# Designing a minibinder against a Bacteroides cupin

The target was a cupin from Bacteroides: MTQKVEFFKELIYNDQHVAVKVMMETQCSKEIRILFKEGQSMREHQTDFPITVQILKGSIEFGVGAAKHLLNEGDMIALDPKTPHDLLALTQSIVRLSLSKEDSVGRVLKVIE

The starting minibinder was: MDVEKMSLEDLMEALRELSGDEAAAQNLIFEYMDAHPAVRRFAEHDGGYVEVIVLLMEEARRRQ

The two are predicted to dock like this:
């Protein structure tokens, strides 16, 4: 099945936190758009599955442990599983996150229940 | 209701009531994660914040 999405349509930023939307789900991945206002951040976290992050617009200071990577428009970074990272938007930014589909809601629900 | 006292069912109902206001729904999930240490820890160490948000929004839609 062929899917098409438009990452630059309906850009609704959130004043209090980053704005997250699943743009596409394939057999292998979820393709997620994250909208940052200037100065918004995501505090340090890690995932159990590999991810890739691409800056579609703007600039992000991308932390990996003690290292800082300045990612500008078009830049991409790939992270192995269990790699701690954080993000800070230096300008208003549009970010693509590709998540492996090996995770599931069942893992989250077990923690809540 | 205090977010820290919300059960999963309470969260799912609240998310359904916020249908059409994605900013408000996602803000509630951020608050829920902060108020529930086990969920916050999962987001920080295992699943990531974005994944938790996405999965909880999907679960709320599934339960409608």
């Amino acid at each position: 099945m062929t899917q098409k999405v438009e990452f630059f349509k309906e850009l609704i930023y959130n004043d209090q936190h980053v704005a997250v939307k699943v743009m596409m789900e394939t057999q292998c991945s979820k393709e997620i758009r994250i909208l940052f206002k200037e100065g918004q951040s995501m505090r340090e976290h890690q995932t159990d599955f590999p991810i890739t992050v691409q800056i579609l617009k703007g600039s992000i200071e991308f932390g990996v442990g003690a290292a800082k990577h300045l990612l500008n428009e078009g830049d991409m970074i790939a992270l192995d599983p269990k790699t701690p990272h954080d993000l800070l938007a230096l300008t208003q930014s549009i970010v693509r996150l590709s998540l492996s589909k090996e995770d599931s809601v069942g893992r989250v629900l077990k923690v809540i229940e | 209701m205090d977010v820290e006292k919300m059960s999963l069912e309470d969260l799912m109902e609240a998310l359904r009531e916020l249908s059409g206001d994605e900013a408000a729904a996602q803000n509630l999930i951020f608050e829920y994660m902060d108020a529930h240490p086990a969920v916050r820890r999962f987001a920080e160490h295992d699943g990531g914040y974005v994944e938790v948000i996405v999965l909880l929004m999907e679960e709320a839609r599934r339960r409608q």

All structures and binding changes here were computed, not measured.

## Trial 1: L55E

The predicted verdict on L55E was improved binding. On the binder's fourth helix, leucine had rested against target S104, V105 and V108. Glutamate still touched V108 and added hydrogen bonds to the backbone of R107 and V108, which probably explained the gain. Binder E51 also found a salt bridge with target R107. This design became the template, the best so far and the basis for further swaps.

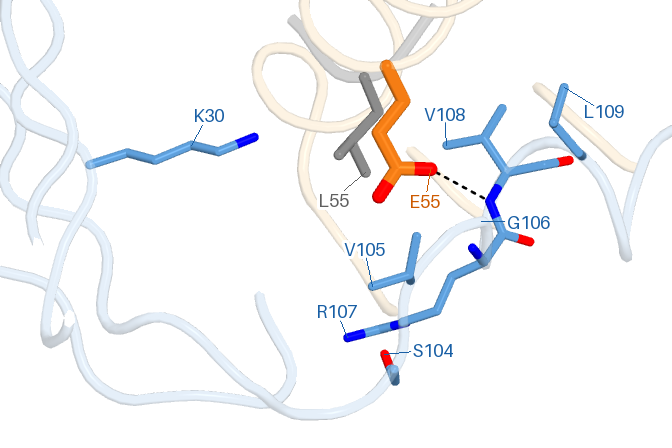
L55E near target S104 through L109, with the old side chain gray, the new one orange and target residues blue. These views use one predicted model apiece and draw its polar contacts as dashes; the text counts only contacts that most of the models share.

## Trial 2: Y32F, A38E, E44D

With Y32F, A38E and E44D, predicted binding persisted essentially unchanged. Binder F32 met target I112 as tyrosine had, and position 38 still only grazed V111. Binder D44 kept the backbone hydrogen bond to target Q46 and added a salt bridge with R43, for no net benefit. The template stayed.

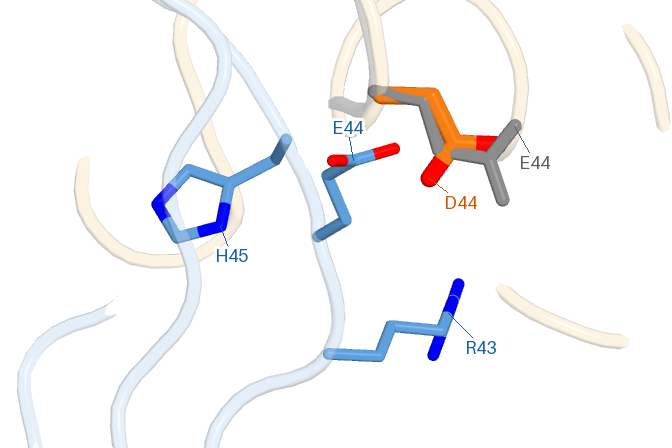
E44D beside target R43, E44 and H45.

## Trial 3: F42M, E58R

Pairing F42M with E58R was strongly unfavorable in the prediction. Binder F42, in helix 3, had lain against target R107, V108 and V111, while binder E58 had formed a salt bridge with K30. The variant could not be placed reliably on the target. Losing the ring or reversing the charge might have been responsible, and neither swap was kept.

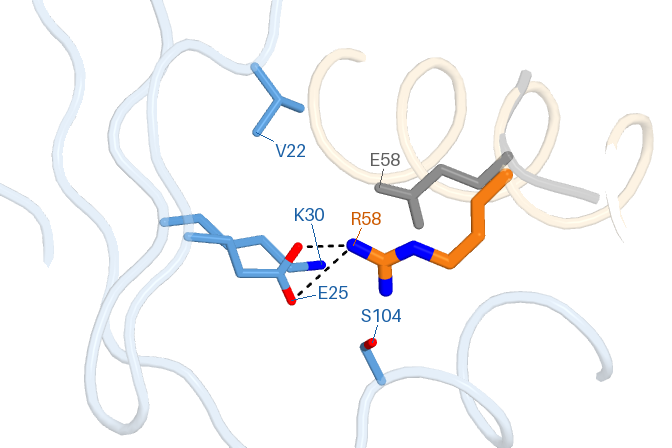
E58R near target V22, E25 and K30.

## Trial 4: F30W, A38E

Applied together, F30W and A38E were predicted to be highly beneficial. Binder W30, in helix 2, offered a larger ring to the same partner, target H17, and binder E38 now settled against V111. Since A38E had appeared in a neutral trial, tryptophan was the likelier contributor, although it was never tested alone. Both entered the template.

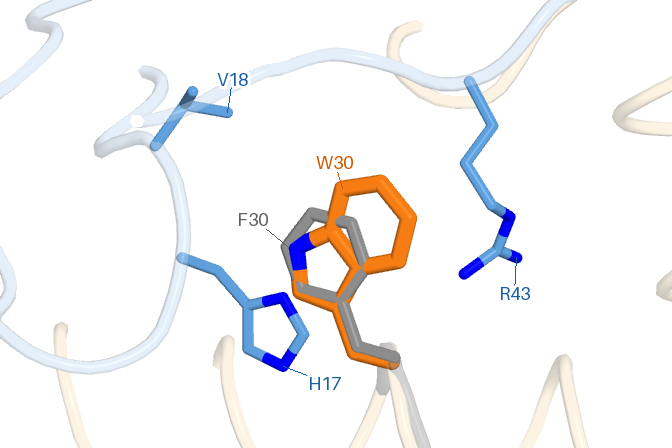
F30W beside target H17, V18 and R43.

## Trial 5: E51R

For E51R, the computed verdict was better binding. Binder E51 had paired with target R107; arginine instead formed a salt bridge with D103 and lay against F49. Its long, positive side chain apparently suited these acidic and aromatic neighbors. The swap joined the template.

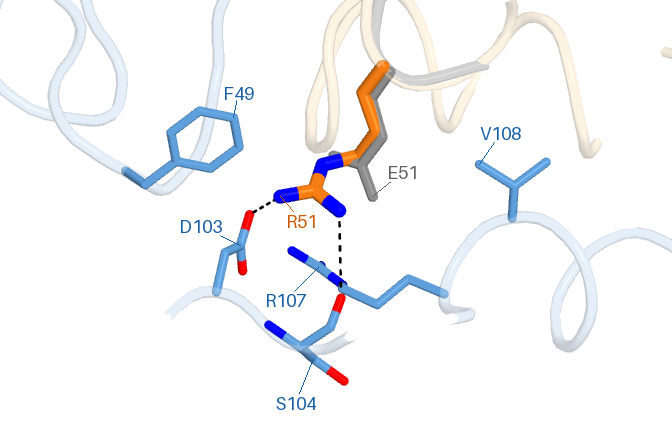
E51R among target F49, D103 and R107.

## Trial 6: D46E, E55H

Under D46E and E55H, modelled binding deteriorated relative to the template. Binder E46 kept its backbone hydrogen bond to target D48 but still placed a negative charge beside it. Binder H55 touched L109 and gave up glutamate's bonds to the R107 and V108 backbone, a plausible cost. Nearby hydrophobic contacts also disappeared, and both swaps were dropped.

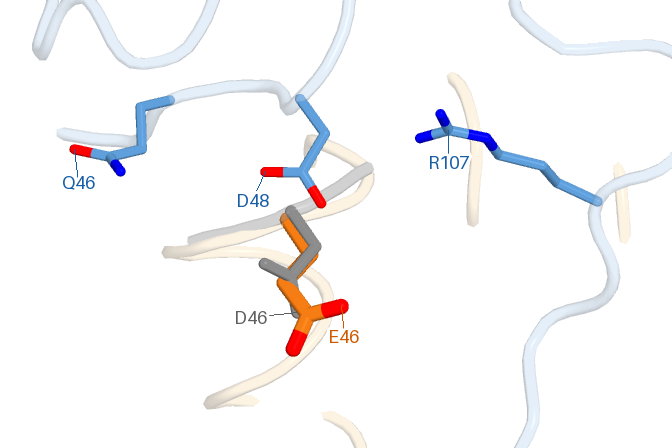
D46E near target Q46, D48 and R107.

## Trial 7: Y49F

Y49F had no appreciable effect on predicted binding. Phenylalanine, in binder helix 4, lay against target M42, R43 and H45 just as tyrosine had, suggesting that the ring mattered more than the hydroxyl. The template retained tyrosine.

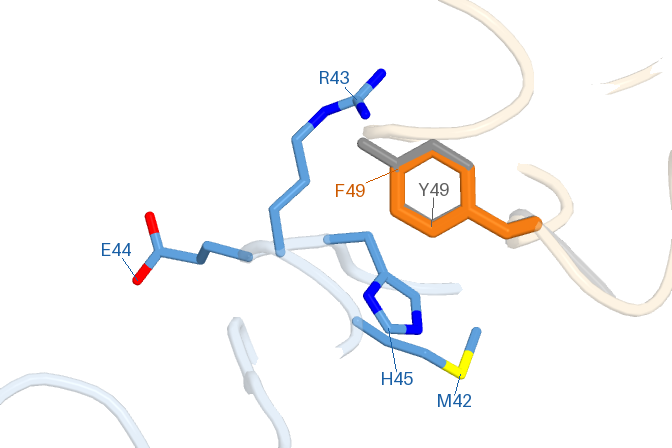
Y49F against target M42, R43 and H45.

## Trial 8: M12I, R16A, H45K

The combination of M12I, R16A and H45K was predicted to be detrimental. Binder I12, in helix 1, just reached target L109, position 16 had no lasting contact before or after, and K45 brushed Q46 and D48. Binder Y32 lost its contact with target I112, but these marginal changes offered no clear explanation. None of the swaps was kept.

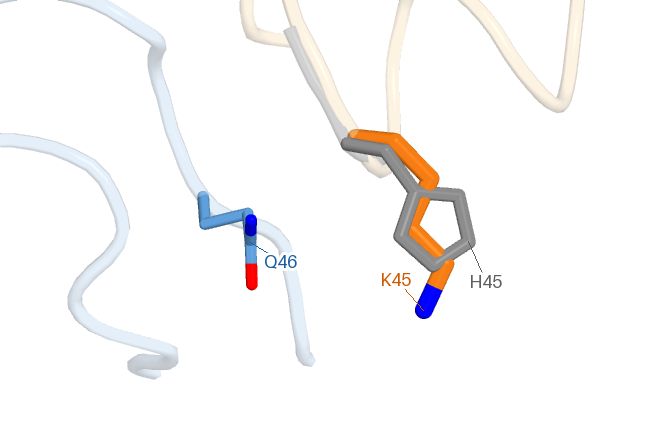
H45K beside target Q46.

## Trial 9: A43T, L56H

The predicted verdict on A43T with L56H was much worse binding. Binder L56, in helix 4, had nestled against target V108 and I112, whereas the more polar histidine held no stable contact. Binder T43 lost alanine's light touch on target H45 and Q46. A disrupted hydrophobic patch was a likely cause, though the swaps were not separated. The template stood.

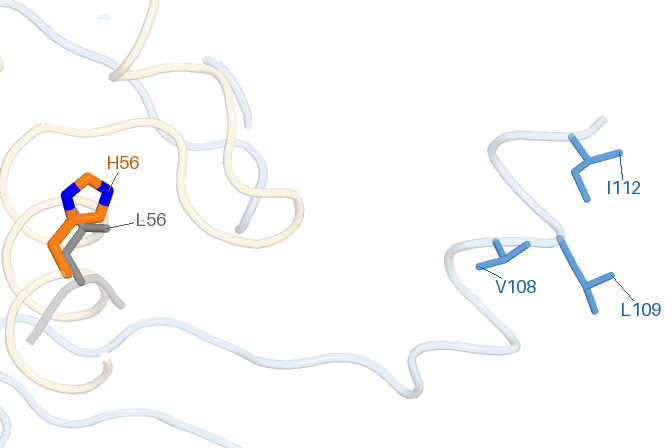
L56H near target V108, L109 and I112.

## Trial 10: Y32R, L56A

With Y32R and L56A, expected binding deteriorated sharply. Both original binder residues had touched target I112, and L56 had also met V108. No dependable bound arrangement emerged for the variant, perhaps because a charged arginine and a small alanine covered that nonpolar surface poorly. Both swaps were discarded.

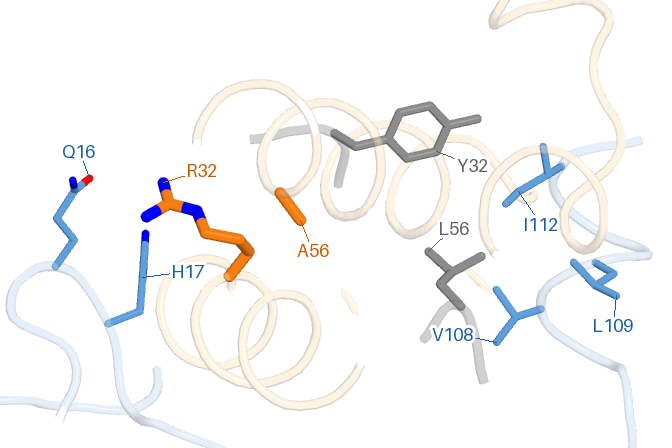
L56A and Y32R laid onto the earlier design's pose, with target Q16, H17, V108, L109 and I112.

## Trial 11: Q26N, E58I

Q26N with E58I was computed to be unfavorable. Binder N26 preserved glutamine's hydrogen bond to the target V20 backbone. Binder I58 touched V22 and K30 and removed a like-charge pairing with E25, but sacrificed the K30 salt bridge. That loss may have dominated, which would also fit trial 3. The template was unchanged.

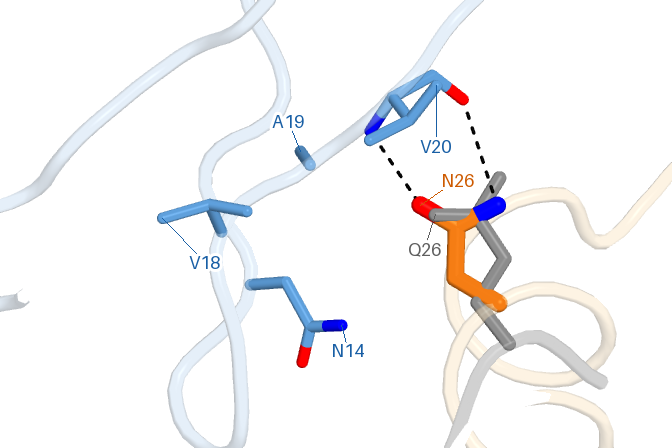
Q26N near target N14, V18, A19 and V20.

## Trial 12: V52L

Applied to this binder, V52L was predicted to weaken binding. Valine, in helix 4, had fitted against target V108, which leucine scarcely touched despite being larger. Shape therefore seemed to matter more than added hydrophobic bulk, and valine stayed.

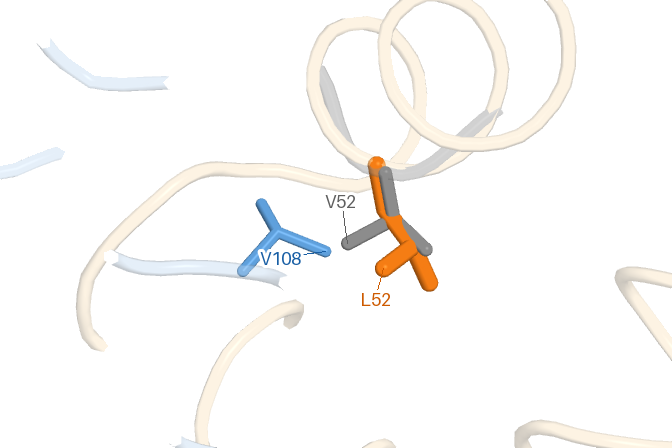
V52L beside target V108.

## Trial 13: E17Q, H45K, D46T

For E17Q, H45K and D46T together, the modelled verdict was improved binding. Binder position 17 made no lasting contact either way, and K45 only skimmed target Q46 and D48. Binder T46 kept the backbone hydrogen bond to D48 and rested against it without aspartate's negative charge. Relieved repulsion was a reasonable explanation, though no variant isolated it. All three swaps entered the template.

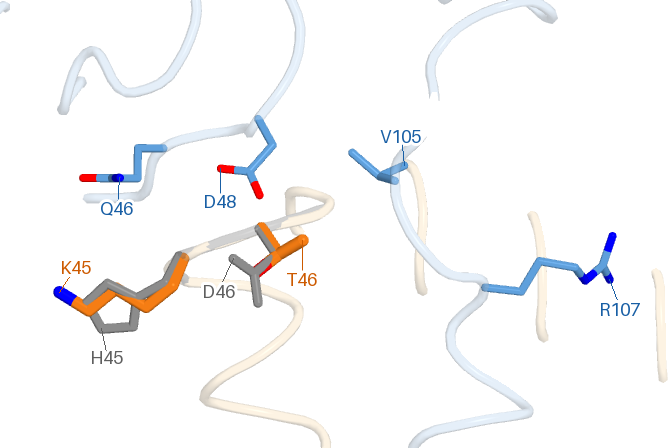
D46T and H45K near target Q46, D48 and R107.

## Trial 14: R40Q

After R40Q, predicted binding remained about level with the template. Arginine, in binder helix 3, had held no persistent contact, and glutamine only brushed target R43, so the position seemed peripheral. The swap was not carried forward.

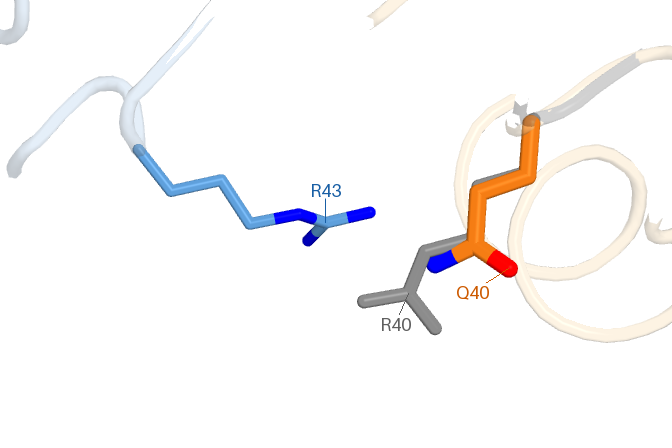
R40Q near target R43.

## Trial 15: N27D, G47A

N27D with G47A was highly unfavorable by prediction. Binder D27 kept asparagine's contacts with target N14 and Q16 and added a hydrogen bond to H17. Binder A47, like glycine, grazed target Q46, T47 and F49. The contacts did not explain the drop, although a new charge or the loss of glycine's backbone freedom could have been costly. Neither swap was retained.

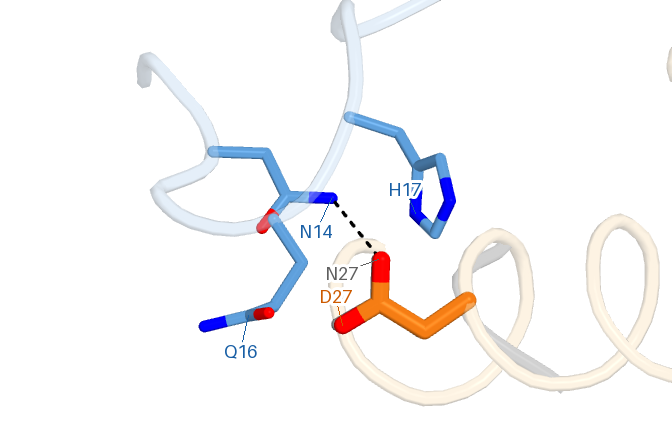
N27D among target N14, Q16 and H17.

## Trial 16: E44Q

E44Q was predicted to be neutral. Binder position 44 bonded to target Q46 backbone to backbone, an interaction that glutamate, aspartate and glutamine all supported. Binder Y49 lost a hydrogen bond to target R43 without evident cost. The template kept glutamate.

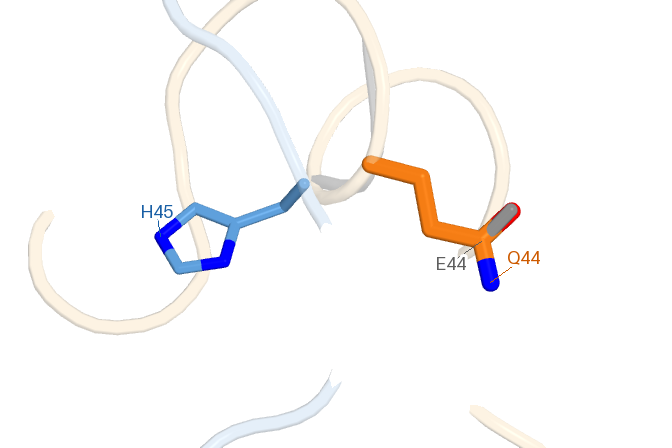
E44Q beside target H45.

## Trial 17: R51E

The computed verdict on R51E was far weaker binding. Glutamate at binder position 51 regained its salt bridge with target R107 but lost arginine's contacts with D103 and F49. This reversal of trial 5 supported the inference that those were the more valuable partners, and arginine stayed.

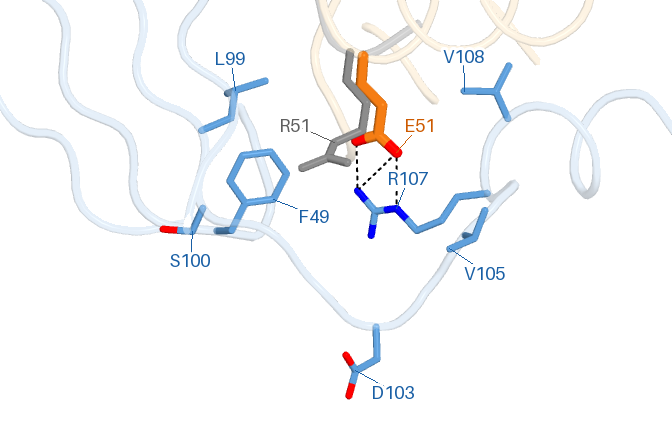
R51E among target F49, D103 and R107.

## What the target wants from a binder

The best design overall came from trial 13: MDVEKMSLEDLMEALRQLSGDEAAAQNLIWEYMDAHPEVRRFAEKTGGYVRVIVELMEEARRRQ

It carried E17Q, F30W, A38E, H45K, D46T, E51R and L55E, and was predicted to bind far better than the start, with a confidently modelled interface.

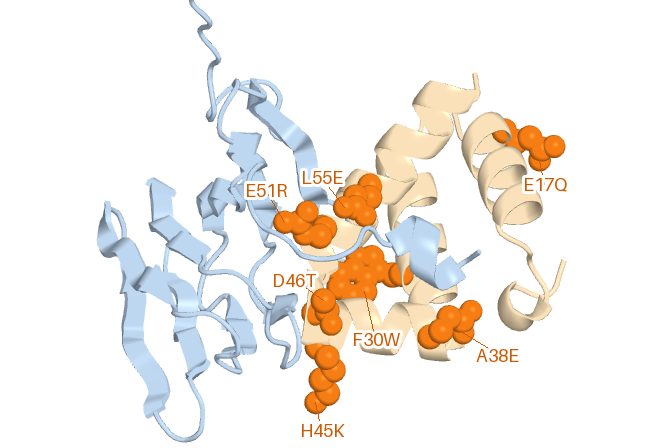
The final complex, with the target pale blue, the binder pale orange and side chains differing from the start as orange spheres.

The predictions favor nonpolar cover for target V108, V111 and I112, supplied by binder F42, V52, L56 and an aromatic residue at 32. Binder V50, never varied, sits against target V20, I32, I34, M42 and L97. Tyrosine or phenylalanine serves at binder position 49, and tryptophan appears to suit 30, against target H17.

Among polar positions, the clearest predicted preferences are binder R51, facing target D103 and F49, and binder E55, bonding to the target backbone around V108. Less certainly, they favor an uncharged binder residue at 46 beside target D48, and glutamate at 58 beside target K30. Binder positions 40 and 44 tolerated the swaps tried.

The predictions argue against glutamate at binder position 51 and leucine at 52. From combined swaps, they also caution against shrinking L56 or making it polar, replacing F42, and pairing N27D with G47A.